The target was the N-acetylglucosaminyldiphosphoundecaprenol N-acetyl-beta-D-mannosaminyltransferase from Clostridiaceae.

Target sequence: MKTEMLGYSVFNGSKEELLNIIDKYEKVNIISGNPEVLYNGLNNEELFKNFTDKDSIIIPDGVGVVLASKIIKSPVKEKIAGIEVMDSILKKCNENGKAVYLLGTTEDVLKECERKLLIKYKNLNIVGKHNGFFDMDSCKDILEAIRESRPYALFIAMGCPRQEKFISKYMNELPCKIYMGVGGSFDVFAGKVKRAPRWMINCNLEWLYRVAKEPYRIKRLASIPKFLLKVALNKRSY

Starting minibinder: EEELLKKLDKMDPEDLIYVLINIDFLVYFGDDNEKIKKILKWLKKKLKNYSKYKKKYEEIIEEFKKIR

This is the structural model for those sequences.
Amino acid sequence: MKTEMLGYSVFNGSKEELLNIIDKYEKVNIISGNPEVLYNGLNNEELFKNFTDKDSIIIPDGVGVVLASKIIKSPVKEKIAGIEVMDSILKKCNENGKAVYLLGTTEDVLKECERKLLIKYKNLNIVGKHNGFFDMDSCKDILEAIRESRPYALFIAMGCPRQEKFISKYMNELPCKIYMGVGGSFDVFAGKVKRAPRWMINCNLEWLYRVAKEPYRIKRLASIPKFLLKVALNKRSY
Amino acid sequence: EEELLKKLDKMDPEDLIYVLINIDFLVYFGDDNEKIKKILKWLKKKLKNYSKYKKKYEEIIEEFKKIR
Repeated sequence: MKTEMLGYSVFNGSKEELLNIIDKYEKVNIISGNPEVLYNGLNNEELFKNFTDKDSIIIPDGVGVVLASKIIKSPVKEKIAGIEVMDSILKKCNENGKAVYLLGTTEDVLKECERKLLIKYKNLNIVGKHNGFFDMDSCKDILEAIRESRPYALFIAMGCPRQEKFISKYMNELPCKIYMGVGGSFDVFAGKVKRAPRWMINCNLEWLYRVAKEPYRIKRLASIPKFLLKVALNKRSY
Repeated sequence: EEELLKKLDKMDPEDLIYVLINIDFLVYFGDDNEKIKKILKWLKKKLKNYSKYKKKYEEIIEEFKKIR
């Protein structure tokens, strides 16, 4: 159930199969496999080591990774959006009484995210939260708060690569089972950012929706062509 | 869909070339469907009179190839 690209093993299965496999881990880092995240790992030895570790699962979260899998003739079964994985984990936590900790984003977005999650999941056990504006090299109080509350799942919304670096640095010191960098998912749950219409998501055009809403982000569109070219060039070098 | 095209219509031609390149990659490497083809046709029509289009497109592609 894996597709190999650029030294990474990307999950190749359904979302349901992914959720079942997660249950078998004592400790797991769920990585949103999109061109930006994976390209950062190629340029950072510690991130690459973490992304290829036995306790990490890279999900095919971006169209660039799905297209790359087709180039190497080992296509992934389906694109798996990180926000949808997060939502499925939250649903199970609500049903089973499992504790959740929310780390990241601004204080206002975080409070609204928590409020709306508790409306959607009335029995959800959110044992703590903290905004993402702290010194990662000096955050003992935050780490202790997480240790004492013993969350089952820790969701981190601090953007790429900051959230991935936090997990890489502290996962072994914390008691959580699930670690997941979720990027802008808190903003979506808080209602501050709308997801693209379903037809755009199904056509792999979510990136276009975001650029149309925030045109100054146009240069971020370089990540998909760069990633695909790198995959294609490595396929031909033997 | 019409709302998307209206927002794209307000963008600078150079920025639309970045969008076009991403659409070209999507079509070349993957799933082209009627909606993607419609967007591609709209982009090409919008950019047909931009005198620097071909030069800028090639510059961006060459820049992408220089990445490690």

All structures and binding changes described here were computed from modelled interfaces, not measured.

## Round 1: D15W, I67D, R68M

Together, D15W, I67D and R68M were predicted to be tolerated, with little change in affinity. W15 extended to the target's K219, and D67 formed a salt bridge with its K226. M68 met target L229 but lost backbone hydrogen bonds to Y39 and K230. Gains and losses may have cancelled, and the parent sequence stayed unchanged.

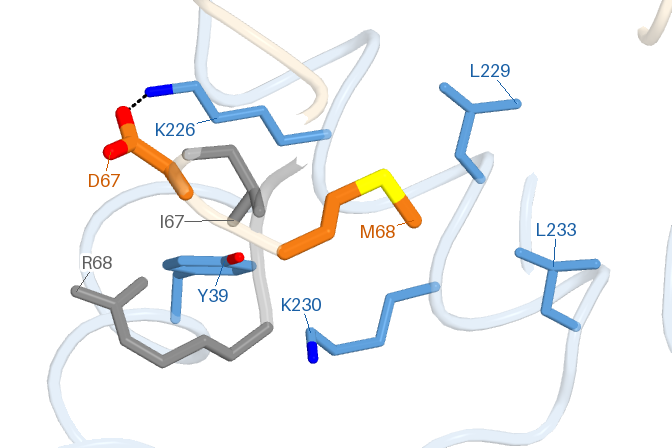
R68M and I67D near target Y39, K226, L229 and K230, with old side chains gray, new ones orange and target residues blue. In every panel, a dashed line is a polar contact in that particular model; the text follows the consensus of the predictions, so the two can differ.

## Round 2: E1M, L26Q

The pair E1M and L26Q was expected to enhance affinity. M1 lay against the target's W199, as glutamate had. Q26 kept leucine's contact with target L67, reached V63 and hydrogen-bonded to W207. Satisfying a polar group amid greasy neighbors plausibly helped, although M1 may also have contributed. Both mutations entered the parent sequence.

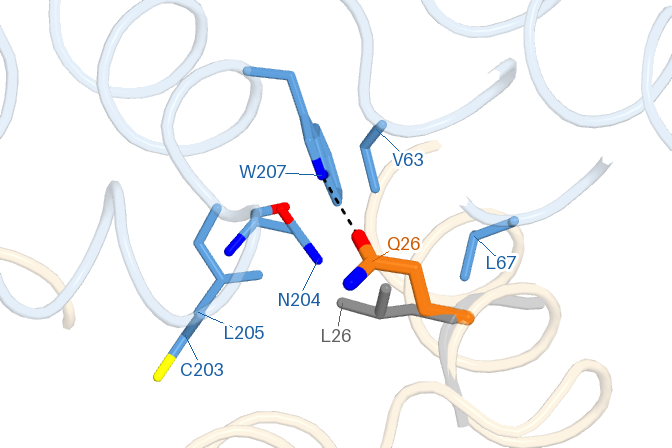
L26Q beside target V63, L67 and W207.

## Round 3: Y18M, F25L, I36V

Combining Y18M, F25L and I36V was predicted to be advantageous. On the binder's second helix, residue 18 shifted from the target's I218 to L221 and A222. L25 still touched target P225 and L228, and V36 still touched L205. Slimmer side chains may have let the helix settle more closely. All three were carried forward.

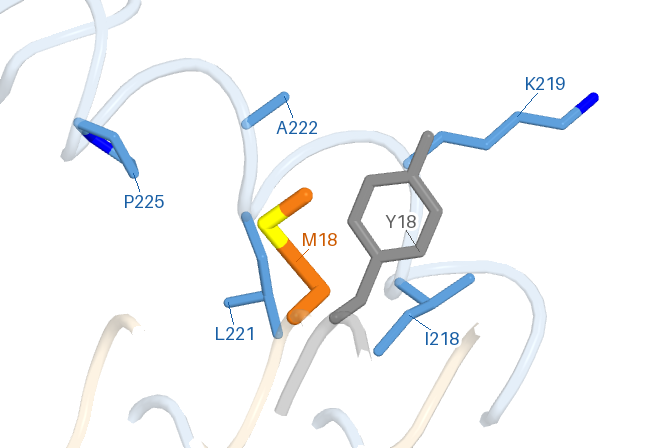
Y18M near target I218, L221 and A222.

## Round 4: M18F, V19M

M18F with V19M was expected to reduce affinity sharply. F18 gave up the target's L221 and A222 for I218, while M19 gained V211 and I218 but lost W207. Either the returning aromatic ring or the longer neighbor could have disturbed the fit. Neither was kept.

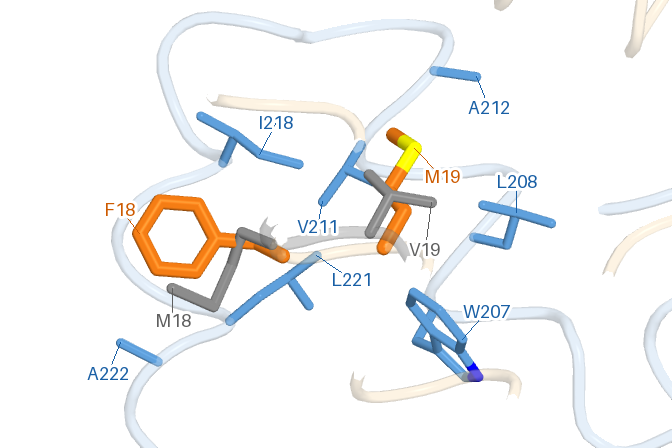
V19M and M18F among target W207, V211, I218, L221 and A222.

## Round 5: Q26I, G30Q, K35I

The set Q26I, G30Q and K35I was predicted to be highly damaging. Isoleucine at 26 could not reproduce glutamine's hydrogen bonds to the target's W207 and the backbone of C203 and N204, a likely cost. Q30 made its own bond to N204, and I35 retained lysine's partners, W199 and C203. The set was discarded.

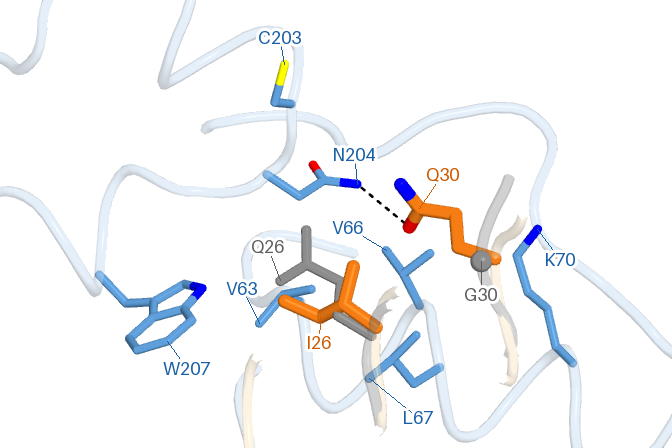
Q26I and G30Q near target V63, K70, C203, N204 and W207.

## Round 6: V19I, D31L, K35Y

An enhancement in affinity was expected from V19I, D31L and K35Y. I19 held the target's W207 and L208 while adding V211 and I218. In a binder loop, D31 had only grazed target K70, whereas L31 nestled among V66, L67, K70 and N204. Y35 stayed against W199 and C203. Broader hydrophobic burial probably explained the gain, and the trio joined the parent sequence.

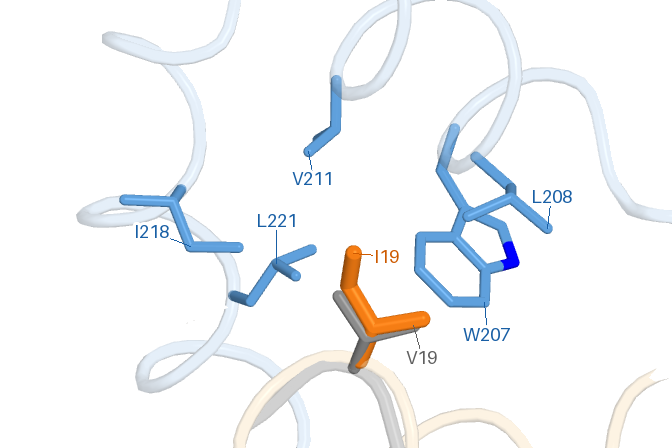
V19I among target W207, L208, V211 and I218.

## Round 7: Q26K

On its own, Q26K was predicted to be severely damaging. The complex could no longer be modelled reliably, so lysine's contacts were unknown. Glutamine had hydrogen-bonded to the target's W207 and N204 backbone. Lysine cannot accept hydrogen bonds and would bring a charge beside V63 and L67, which may explain the result. Q26 stayed.

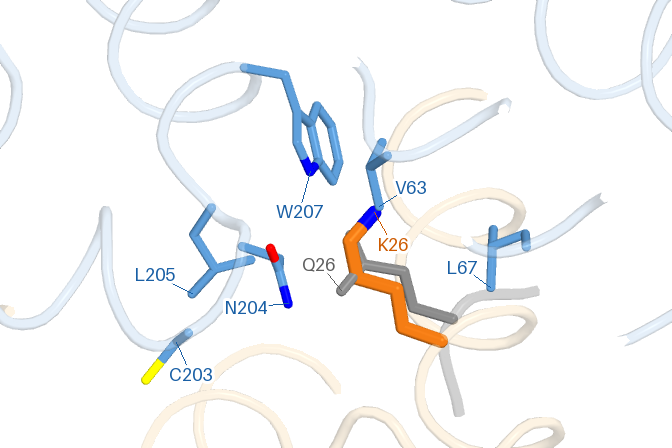
Q26K near target V63, L67, N204 and W207.

## Round 8: I19W, N22Y

A steep reduction in affinity was expected for I19W with N22Y. No dependable binding arrangement emerged. I19 had occupied a hydrophobic patch, and N22 had touched the target's W207 while hydrogen-bonding to the L221 backbone. Large rings may have overcrowded this face of the helix, and both mutations were dropped.

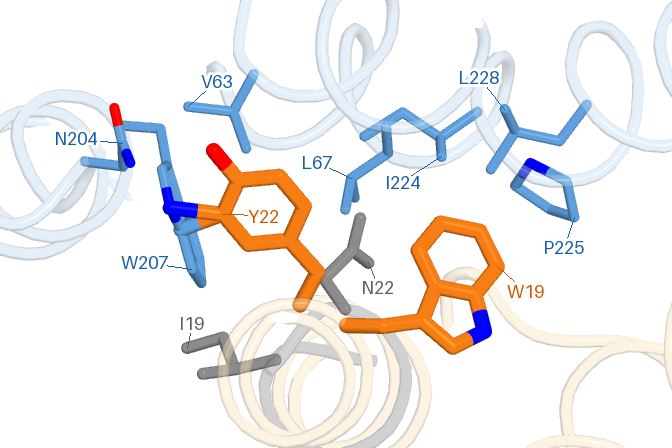
N22Y and I19W with target W207, I224 and P225.

## Round 9: Y28L

Y28L, in the second helix, was predicted to be advantageous. Neither tyrosine nor leucine touched the target consistently, so contacts did not explain the gain. Leucine favors helices and might have steadied the binder itself. The parent sequence took it up.

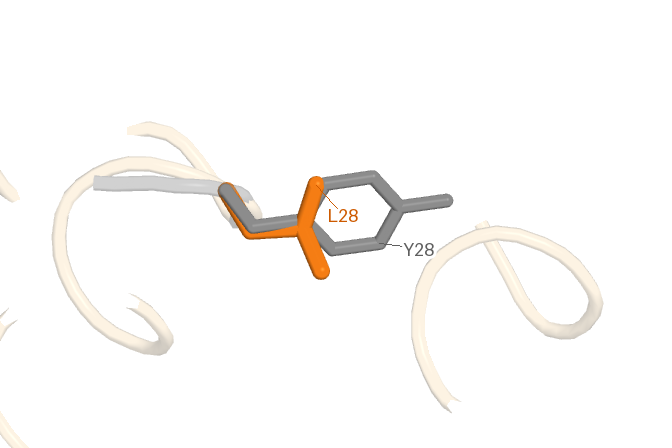
Y28L, with no target residue close enough to be drawn.

## Round 10: I23F

The single mutation I23F was expected to reduce affinity greatly. Isoleucine had rested on the target's W207, and phenylalanine also reached L205 and L208. However, the binder's Q26 lost its hydrogen bond to the target's C203 backbone, suggesting that the extra bulk displaced a useful neighbor. I23 was retained.

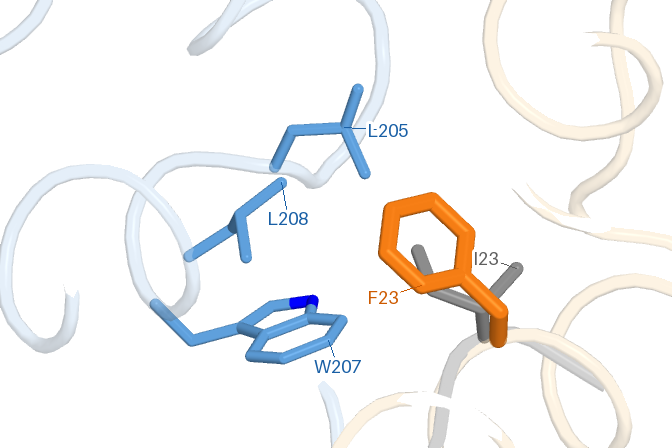
I23F against target L205, W207 and L208.

## Round 11: L4N, K7R, L31Y

Taken together, L4N, K7R and L31Y were predicted to be damaging. In the first helix, polar N4 left the target's M200 and L208 for P197 and Y209, while the binder's L5 moved in, hinting at a shifted helix. R7 added target P215 to its contact with A212, and Y31 lost N204. The parent sequence was unchanged.

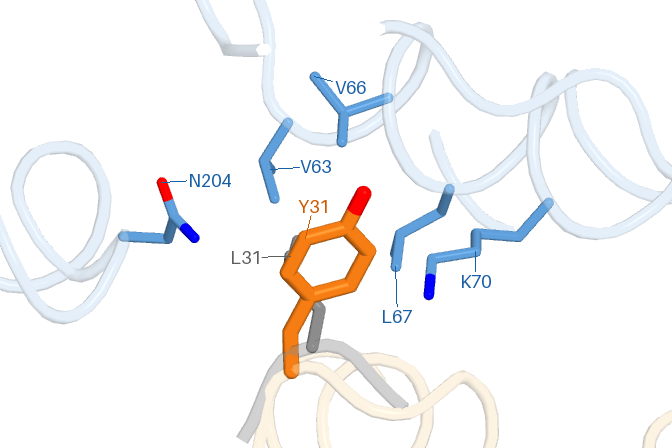
L31Y beside target V66, L67, K70 and N204.

## Round 12: M18L, F29L, I39V

Affinity was expected to fall with M18L, F29L and I39V. L18 kept methionine's partners, and L29 added the target's L67 and K70 to I71. The shorter V39 scarcely reached target L208, and the binder's Q26 again lost its bond to C203. These losses may have outweighed the additions, and none of the mutations was adopted.

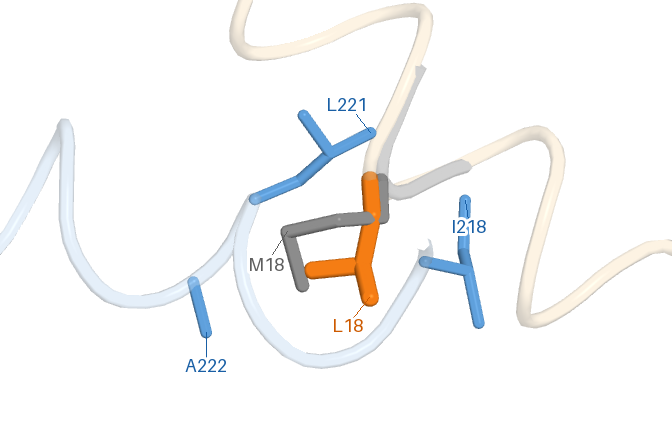
M18L against target I218, L221 and A222.

## Round 13: L25Y

L25Y alone was predicted to be damaging. Tyrosine kept the target's P225 and L228 and gained I224, but the binder's N22 lost its hydrogen bond to the L221 backbone. The ring may have nudged the helix out of position, so leucine remained.

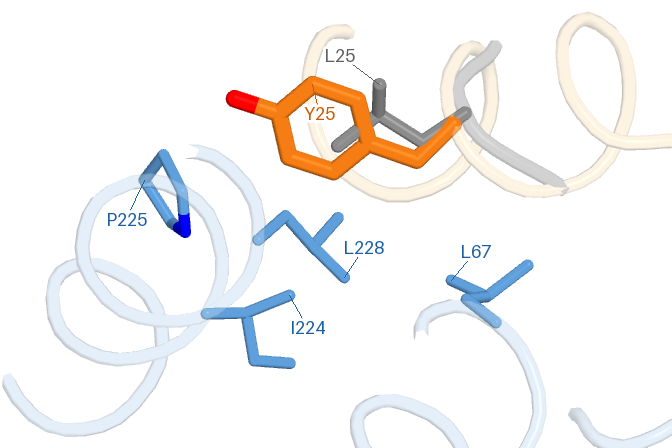
L25Y near target I224, P225 and L228.

## Round 14: I23A, L25F, F29H

The combination of I23A, L25F and F29H was expected to reduce affinity drastically. The binder's placement became too uncertain to assign contacts. Alanine probably offered too little to the target's W207, histidine was a more polar partner for I71, and position 25 was aromatic again. Any of these could have mattered, and all were set aside.

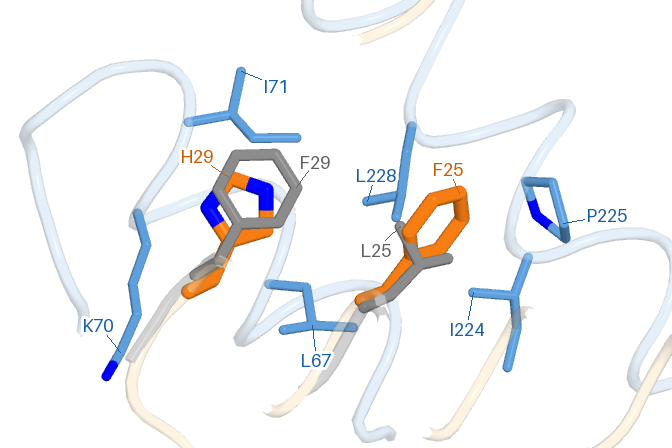
F29H and L25F near target I71, P225 and L228.

## Round 15: L4V, L25F, L31F

L4V, L25F and L31F were jointly predicted to be very damaging. V4 and F25 kept the same partners as the leucines they replaced, while F31, like Y31 earlier, lost the target's N204. Such modest contact changes did not account for so large a drop, though the rings may have fitted poorly. The parent sequence stood.

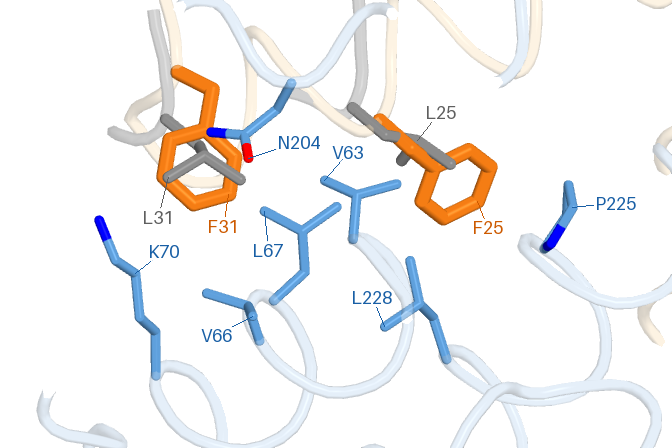
L31F and L25F near target V66, L67, K70, N204, P225 and L228.

## The resulting design

The best design came from round 9 and carried E1M, Y18M, V19I, F25L, L26Q, Y28L, D31L, K35Y and I36V. It was predicted to bind far better than the start, with a confidently modelled interface.

Final sequence: MEELLKKLDKMDPEDLIMILINIDLQVLFGLDNEYVKKILKWLKKKLKNYSKYKKKYEEIIEEFKKIR

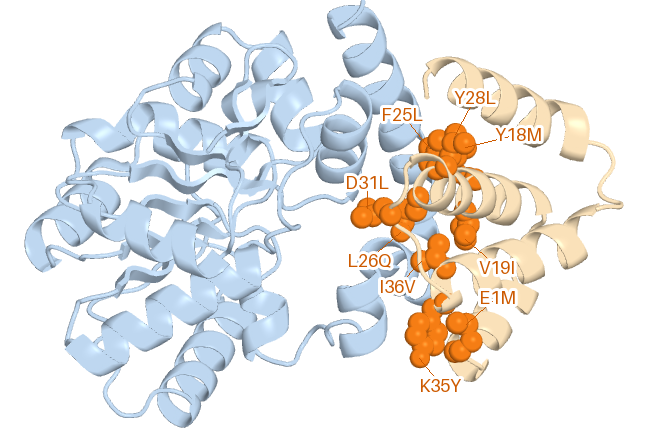
The final complex, with the target pale blue, the binder pale orange and side chains that differ from the start as orange spheres.

Against this largely hydrophobic, helical site, the predictions favored medium-sized aliphatic side chains on the binder's second helix: M18 and I19 against the target's stretch from W207 to A222, I23 on W207, and L25 on P225 and L228. Among these sat the polar anchors, Q26 bonding to target W207 and the C203 backbone, and N22 to the L221 backbone. Around that core, binder L31 covered the target's V66 and L67, F29 met I71, Y35 lay on W199, and L4 and I39 covered L208.

The predictions argued most directly against lysine at binder position 26 and aromatic rings at 23 or 25. Rings at 18, 19, 22 and 31 also fared poorly, though only in combinations. Overall, they favored filling hydrophobic space without disturbing the anchoring hydrogen bonds.